# Nanobody mutations against a limonene-1,2-epoxide hydrolase domain protein

The target is a limonene-1,2-epoxide hydrolase domain-containing protein from Alphaproteobacteria.

Target sequence: MSVEAEAKIREFLSVFHTGSLDTKQLSSYFSESATYLHRARHAEPLRGRSAIIEELEQQFTRYSDCACQIHAIASTDRQVFTERTDEVVMRRDGKRVSVLLCGIFDLDMEYRITNWREYWDMDDVLKQTSDVGA

Starting nanobody, numbered sequentially along the chain: QVQLVESGGRLVQTGGSLRLSCAASGDWKKVNILGWFRQAPGKEREFVAAILWEGMRHYYADSVAGRFTISRDNAKNTVALQMNSLKPEDTAIYYCAAWEFESKLEMYEYWGQGTQVTVSS

The predicted pose of the binder on its target:
């Protein structure tokens, strides 16, 4: 258990509670060679700080009003586990999307993210954003 | 880009069977979910069936459950809809559709041009 690691991840997630993304601030949370797997079984995880920041910038062109609600947080010395609801408003149609997920963060000794993995329910999101299963 | 091409729509009699096929091309390996929608004259497009890319989970509209079967041919990049016990209310243009998730908040939707199914009494 690491209070410092958990505090760092809470701070990181709070960066997304804004209408515009501060990419200099966001970059400081990642190691240079960090990886990001934003859905399970993705064939090619994002590799490198620059690629991760570019992806997150692209995501923010598509939604607003991001809110990360942490339901539970736990840690080992170098991992942080979060159970969250991430809510956004999609810019294209104004629909609110609510994603239940588990996020896992591996950290280095300077508390920078080296590996970030997200696990969420694909058909739950599809049903909120399309008519599948209606 | 992903392209979807439907085939197999035709005139059939009530109680008959028909198999629709959807061929995917382009960057189709990025697609996570494939399915079928239909639109009858004067009505909104409605969901029919969907399948996850790996073929592990299937979804059906209540109006077709037990009569239609969606399947994927992993070797041929095709999705099929087997339609049995057809009724006049199944008359519609049937559209193949696909969804790609780049992230939890980024979904792309692709549609085919449709194939006409007509069920006569």
């Amino acid at each position: 258990m690491s209070v410092e690691a958990e505090a760092k991840i809470r701070e990181f997630l709070s960066v997304f509670h804004t209408g515009s993304l501060d990419t200099k601030q966001l970059s400081s949370y990642f190691s240079e060679s960090a990886t990001y797997l934003h859905r399970a079984r993705h064939a090619e995880p994002l590799r490198g700080r620059s690629a991760i920041i570019e992806e997150l910038e692209q995501q923010f062109t598509r939604y607003s009003d991001c809110a990360c609600q942490i339901h539970a947080i736990a840690s080992t010395d170098r991992q942080v586990f979060t159970e969250r609801t991430d809510e956004v408003v999609m810019r294209r149609d104004g629909k609110r999307v609510s994603v239940l997920l588990c996020g896992i963060f591996d950290l280095d000794m300077e508390y920078r993210i080296t590996n970030w993995r997200e696990y969420w329910d694909m058909d739950d999101v599809l049903k909120q954003t399309s008519d599948v299963g209606a | 880009q992903v392209q979807l091409v439907e085939s197999g729509g035709r005139l059939v009699q009530t109680g008959g069977s028909l198999r629709l096929s959807c061929a995917a091309s382009g960057d189709w390996k990025k697609v996570n979910i494939l399915g079928w929608f239909r639109q009858a004259p004067g009505k909104e497009r409605e969901f029919v069936a969907a399948i996850l890319w790996e073929g592990m989970r299937h979804y059906y509209a209540d109006s077709v459950a037990g009569r239609f079967t969606i399947s994927r041919d992993n070797a041929k990049n095709t999705v099929a809809l087997q339609m049995n016990s057809l009724k006049p209310e199944d008359t519609a243009i049937y559209y193949c559709a696909a969804w790609e998730f780049e992230s939890k908040l980024e979904m792309y939707e692709y549609w085919g041009q449709g194939t006409q199914v007509t069920v006569s009494s």

All structures and outcomes here are computed predictions, and none has been measured.

## F101→I/E106→D

Following F101→I/E106→D in CDR3, the nanobody is predicted to bind about as strongly as the starting design, which remains the current lead. Isoleucine keeps the phenylalanine's hydrophobic contacts with target W120, M122 and L126 but loses V125, and the backbone hydrogen bond to target R39 passes to binder E102. The shorter aspartate still forms a salt bridge with target R62, so both mutations largely preserve the local chemistry.

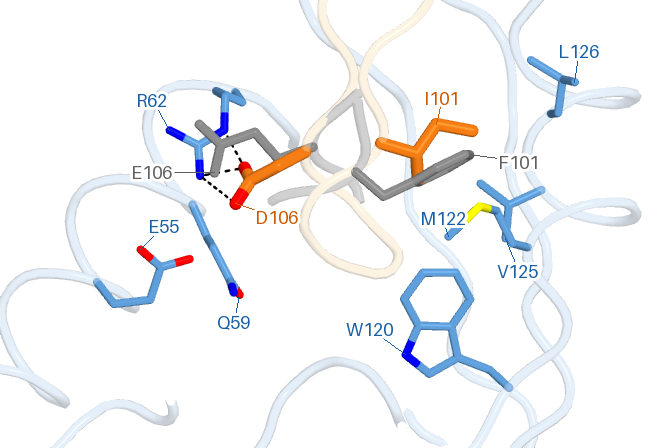
F101→I/E106→D near target R62, W120, M122 and L126, with old side chains gray, new ones orange and target residues blue. Dashes in these pictures mark polar contacts in a single prediction; the description keeps to bonds found in a majority of the models.

## F101→L/L105→R

F101→L/L105→R in CDR3 is predicted to be very unfavorable. The variant has no reliable pose, so any explanation rests on the lead, where L105 lies against target Y63 and V88. A charged arginine probably suits that nonpolar surface poorly, though losing the ring at 101 may also contribute.

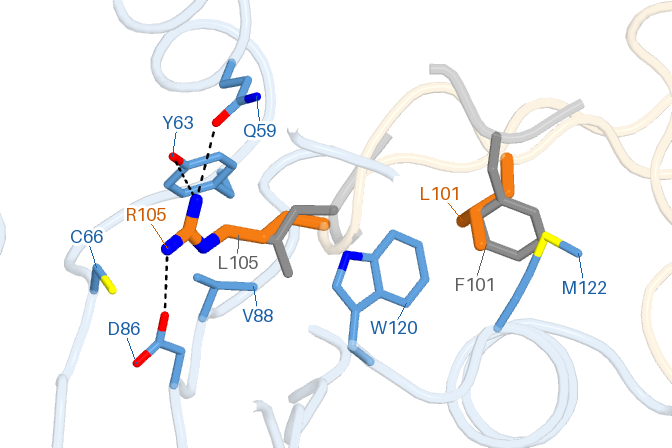
F101→L/L105→R with target Y63, V88, W120 and M122.

## Y59→E/F101→L

The Y59→E/F101→L variant underperforms the current lead in predicted binding, and its placement is uncertain. In CDR2, Y59 rests on target D123 and hydrogen-bonds to it, whereas glutamate would bring one negative charge toward another. Leucine at 101 has now appeared in two weaker designs, but never alone.

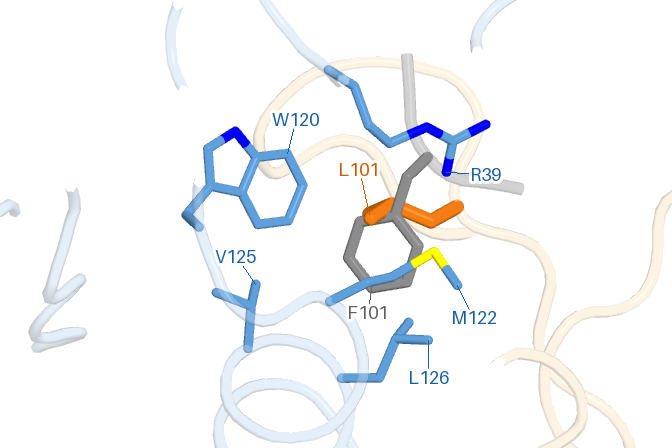
F101→L with target R39, W120, M122, V125 and L126.

## E102→H/S103→M

With E102→H/S103→M in CDR3, modelled binding is about as strong as before. Histidine retains the backbone hydrogen bond to target H38 and adds a hydrogen bond to E55. Methionine reaches beyond the serine's contact with H38 to target Y36, E55 and Q59. The extra contacts bring no clear gain, and the lead stays.

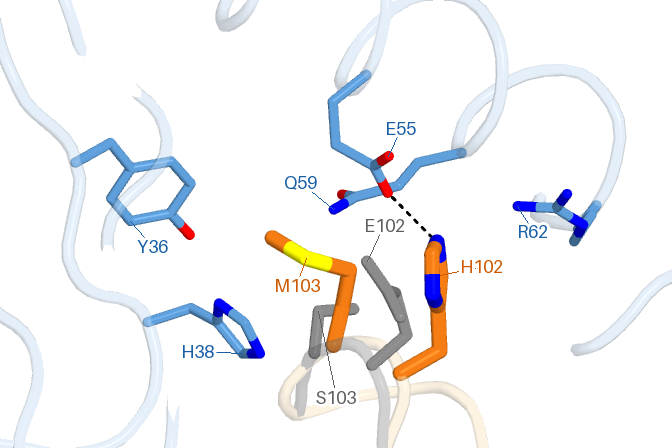
E102→H/S103→M with target Y36, H38, E55 and Q59.

## L105→G/E109→D

The predicted effect of L105→G/E109→D in CDR3 is strongly unfavorable, with no dependable pose. Binder E109 has no consistent target contact, so suspicion falls on position 105. Glycine removes the side chain that covers target Y63 and V88, and it may loosen the loop too.

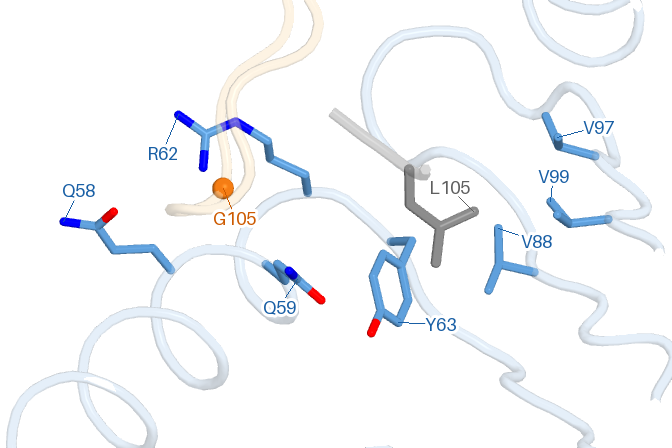
L105→G, with the variant laid onto the earlier design's pose, near target Y63, V88, V97 and V99.

## Y59→N/E106→A

Y59→N/E106→A falls short of the current lead in computed binding, and the model cannot place it with confidence. In CDR2, asparagine may be too short to reach target D123 as tyrosine does. In CDR3, alanine cannot make the salt bridge to target R62 that both glutamate and aspartate form. Either loss could account for the result.

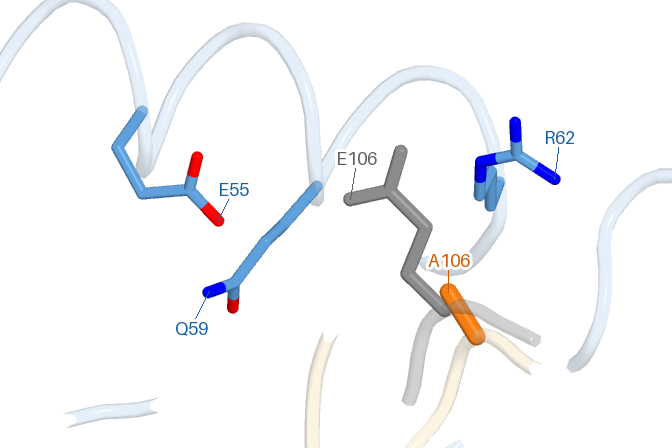
E106→A with target E55, Q59 and R62.

## R57→I/S103→G

After R57→I/S103→G, the nanobody is expected to bind about as well as the lead, which is kept. Isoleucine in CDR2 gives up the salt bridge to target D123, and glycine in CDR3 only grazes H38, where serine packed. Meanwhile, binder E54 gains a salt bridge to target R41, and binder L105 and E106 pick up target V99 and Q59, respectively. The old contacts are apparently either dispensable or compensated.

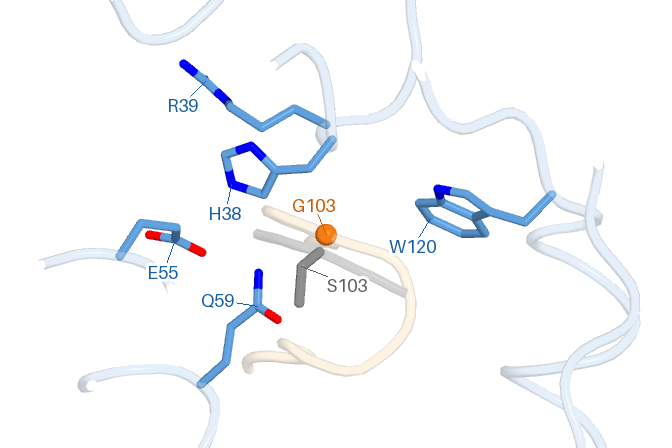
S103→G with target H38, R39 and W120.

## K104→R/Y108→W

K104→R/Y108→W in CDR3 comes out unfavorable in the prediction, without a settled pose. Binder K104 runs along target V99, L101 and W120 and forms salt bridges with D86 and E118, close to the positive R84. Arginine keeps the charge, but its broad guanidinium may fit this site less well. Binder Y108 only brushes target R62, although a bulkier tryptophan there could also be responsible.

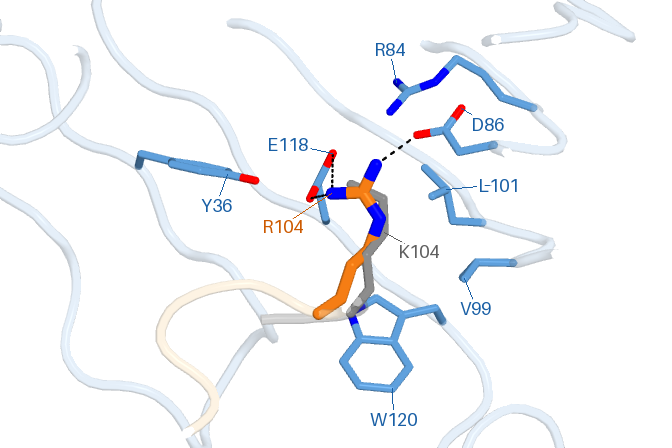
K104→R with target R84, D86, E118 and W120.

## L105→V/E109→S

The L105→V/E109→S variant trails the current lead in predicted binding and has no trustworthy pose. Of these CDR3 positions, only 105 steadily contacts the target. Valine is hydrophobic but shorter than leucine, which suggests that reaching target Y63 and V88 takes length as well. An indirect effect of replacing E109 remains possible.

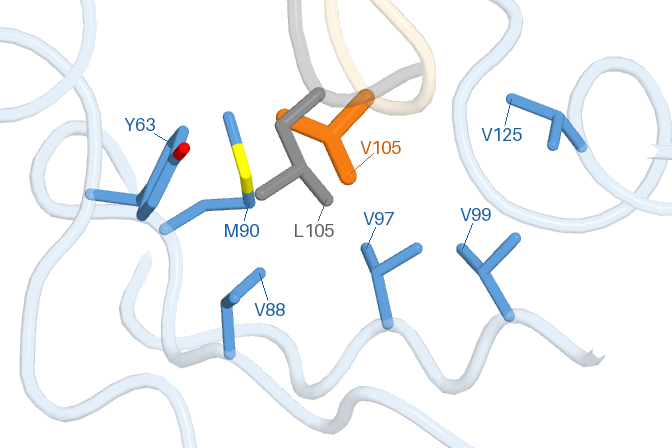
L105→V with target Y63, V88, V97 and V99.

## N32→W/W99→V

Following N32→W/W99→V, predicted binding is much weaker, and the pose is unresolved. In CDR3, W99 lies on target L126 and V132, a nonpolar surface that valine would struggle to span. In CDR1, tryptophan adds considerable bulk where N32 meets target M122. A cavity, crowding or both could be at work.

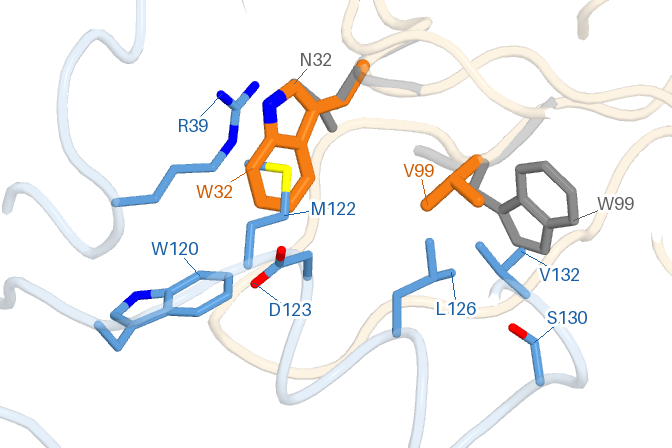
N32→W/W99→V, with the variant laid onto the earlier design's pose, near target M122, L126 and V132.

## E102→R/M107→L

E102→R/M107→L in CDR3 is predicted to be favorable, and this design becomes the current lead. Arginine keeps the backbone hydrogen bond to target H38, while leucine holds on to target L126 and loses the methionine's contact with T129. These contacts do not explain the gain. Removing a negative charge near target E55 might help, as might a less flexible side chain at 107.

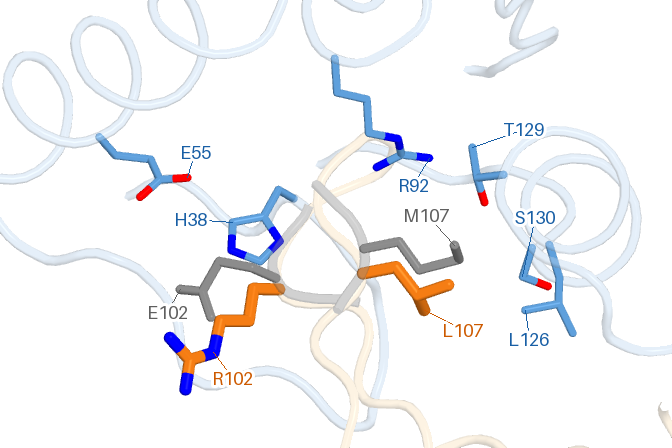
E102→R/M107→L with target H38, E55, L126 and T129.

## R57→G/Y59→F

The R57→G/Y59→F variant underperforms the new lead in modelled binding. Both CDR2 mutations remove a polar link to target D123: glycine loses the salt bridge, and phenylalanine still packs there but has no hydroxyl for the hydrogen bond. Since R57→I was tolerated in an earlier design, the hydroxyl may be the more important loss. Glycine's flexibility, or losing both links at once, could also matter.

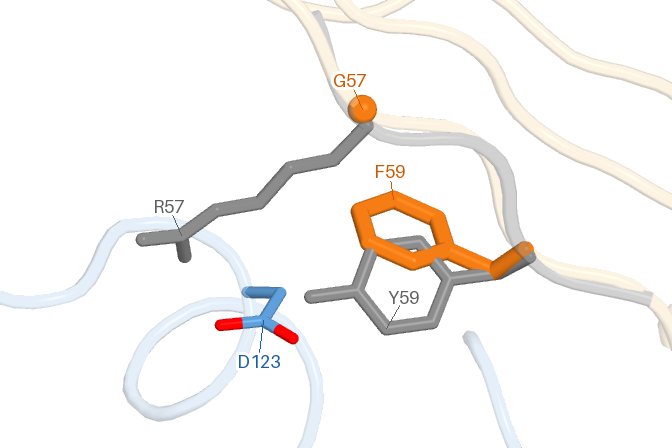
R57→G/Y59→F, with the old binder laid onto the new pose, near target D123.

## N32→T/S103→D

With N32→T/S103→D, expected binding is essentially unchanged, and neither mutation is carried forward. Threonine in CDR1 only skims target H42 and M122, where asparagine packed on M122. In CDR3, aspartate trades the serine's H38 contact for a salt bridge to target R62 and a hydrogen bond to Y63. It also sits near the negative target E55, which may offset those gains.

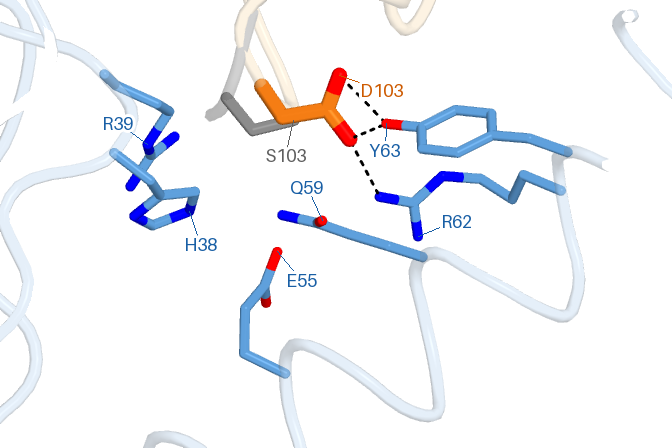
S103→D with target H38, E55, R62 and Y63.

## S103→T/L105→F

The computed effect of S103→T/L105→F in CDR3 is strongly favorable, making this the current lead. Leucine at 105 touches target Y63, V88 and V97; phenylalanine keeps these and extends over the strand residues D86, E87 and V99. A broad ring plausibly fills this site better, consistent with the weaker glycine, valine and arginine variants.

Threonine leaves target H38 to pack on Q59 and hydrogen-bond to Y63, without bringing a charge toward E55. The surrounding contacts shift too: binder E106 gains a hydrogen bond to target Y63, and binder R102 exchanges its H38 backbone bond for contact with target R62, despite their like charges. The credit belongs to the pair of mutations.

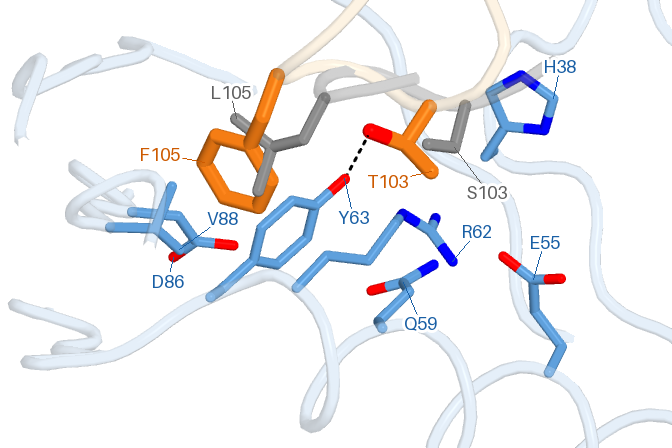
S103→T/L105→F with target Q59, Y63, D86 and V88.

## N32→Y/E54→V

The N32→Y/E54→V variant outperforms the current lead in predicted binding and replaces it. In CDR1, N32 by now only grazes target R39, whereas tyrosine packs on M122 and L126, and binder W99 gains contact with target L126 and S130. In CDR2, valine makes less contact with target H42 than glutamate did. Better coverage of the hydrophobic helix face is the likelier explanation, though removing the charge at 54 may contribute.

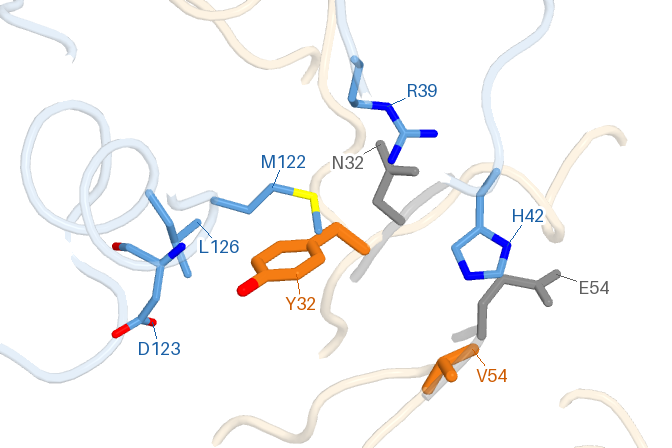
N32→Y/E54→V with target R39, H42, M122 and L126.

## Y32→H/R102→Y

Following Y32→H/R102→Y, the nanobody is predicted to bind more weakly, so the lead stands. The smaller, more polar histidine in CDR1 touches target A40 and M122 but not L126, and binder W99 loses its recently gained contacts. In CDR3, tyrosine leaves target R62 to pack on R39 and hydrogen-bond to E55, while binder E100 gains a salt bridge to R39. These polar gains may not repay the altered packing around L126, even though binder F101 now touches it.

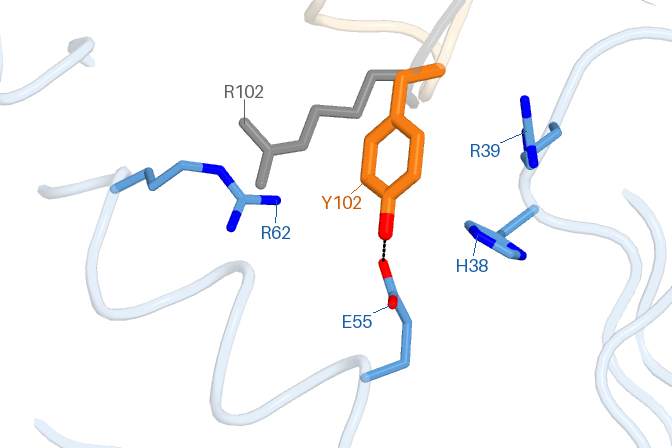
R102→Y with target H38, R39, E55 and R62.

## F101→M/L107→N

F101→M/L107→N in CDR3 is modelled as very unfavorable. Methionine keeps the ring's contacts with target R39, W120 and M122 and adds a backbone hydrogen bond to R39, but it misses V125. Asparagine replaces leucine's packing on target L126 and T129 with a hydrogen bond to T129, and binder E106 loses a salt bridge to target R92. Hydrogen bonds seem a poor substitute for nonpolar coverage of this helix.

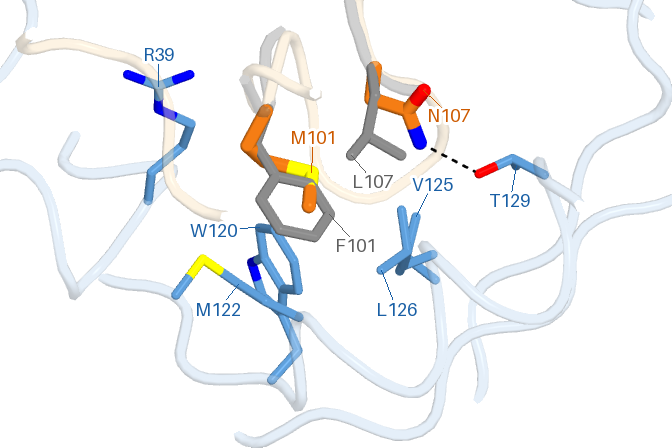
F101→M/L107→N with target W120, M122, V125, L126 and T129.

## What the target wants from a binder

The best design overall carries N32→Y/E54→V/E102→R/S103→T/L105→F/M107→L. It has a confidently modelled interface and is predicted to bind far more strongly than the starting nanobody.

Final sequence: QVQLVESGGRLVQTGGSLRLSCAASGDWKKVYILGWFRQAPGKEREFVAAILWVGMRHYYADSVAGRFTISRDNAKNTVALQMNSLKPEDTAIYYCAAWEFRTKFELYEYWGQGTQVTVSS

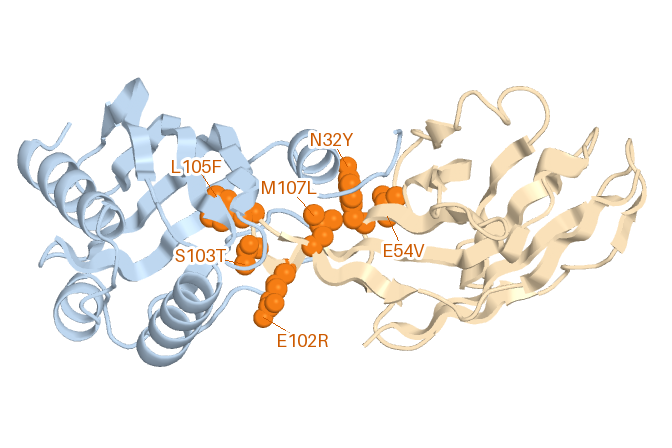
The final complex, with the target pale blue, the binder pale orange and side chains that differ from the start as orange spheres.

The predictions favor a CDR3 that combines hydrophobic packing with well-placed charges, although paired mutations leave individual contributions uncertain. Binder position 105 appears to want a large nonpolar side chain, with phenylalanine the best tried against target Y63, V88, V97 and V99. Beside it, K104 pairs with target D86 and E118, an acid at 106 engages R62 and R92, and the small, neutral T103 hydrogen-bonds to Y63.

The target's surface from W120 to V132 favors aromatic and aliphatic cover from binder Y32, I33, W99, F101 and L107, with framework F37 and F47 meeting the adjoining D131 to G133 loop. Within that stretch, target D123 appears to want the hydroxyl of binder Y59. Binder positions 57, 102 and 103 look more forgiving.

The predictions argue against small or charged residues at 105, a polar residue at 107, and losing the acid at 106 or the tyrosine at 59. Shrinking W99, swapping K104 for arginine, and putting leucine or methionine at 101 also occur only in designs predicted to be weaker. Added hydrogen bonds or salt bridges are no guarantee of a gain, especially when they come at the cost of hydrophobic packing.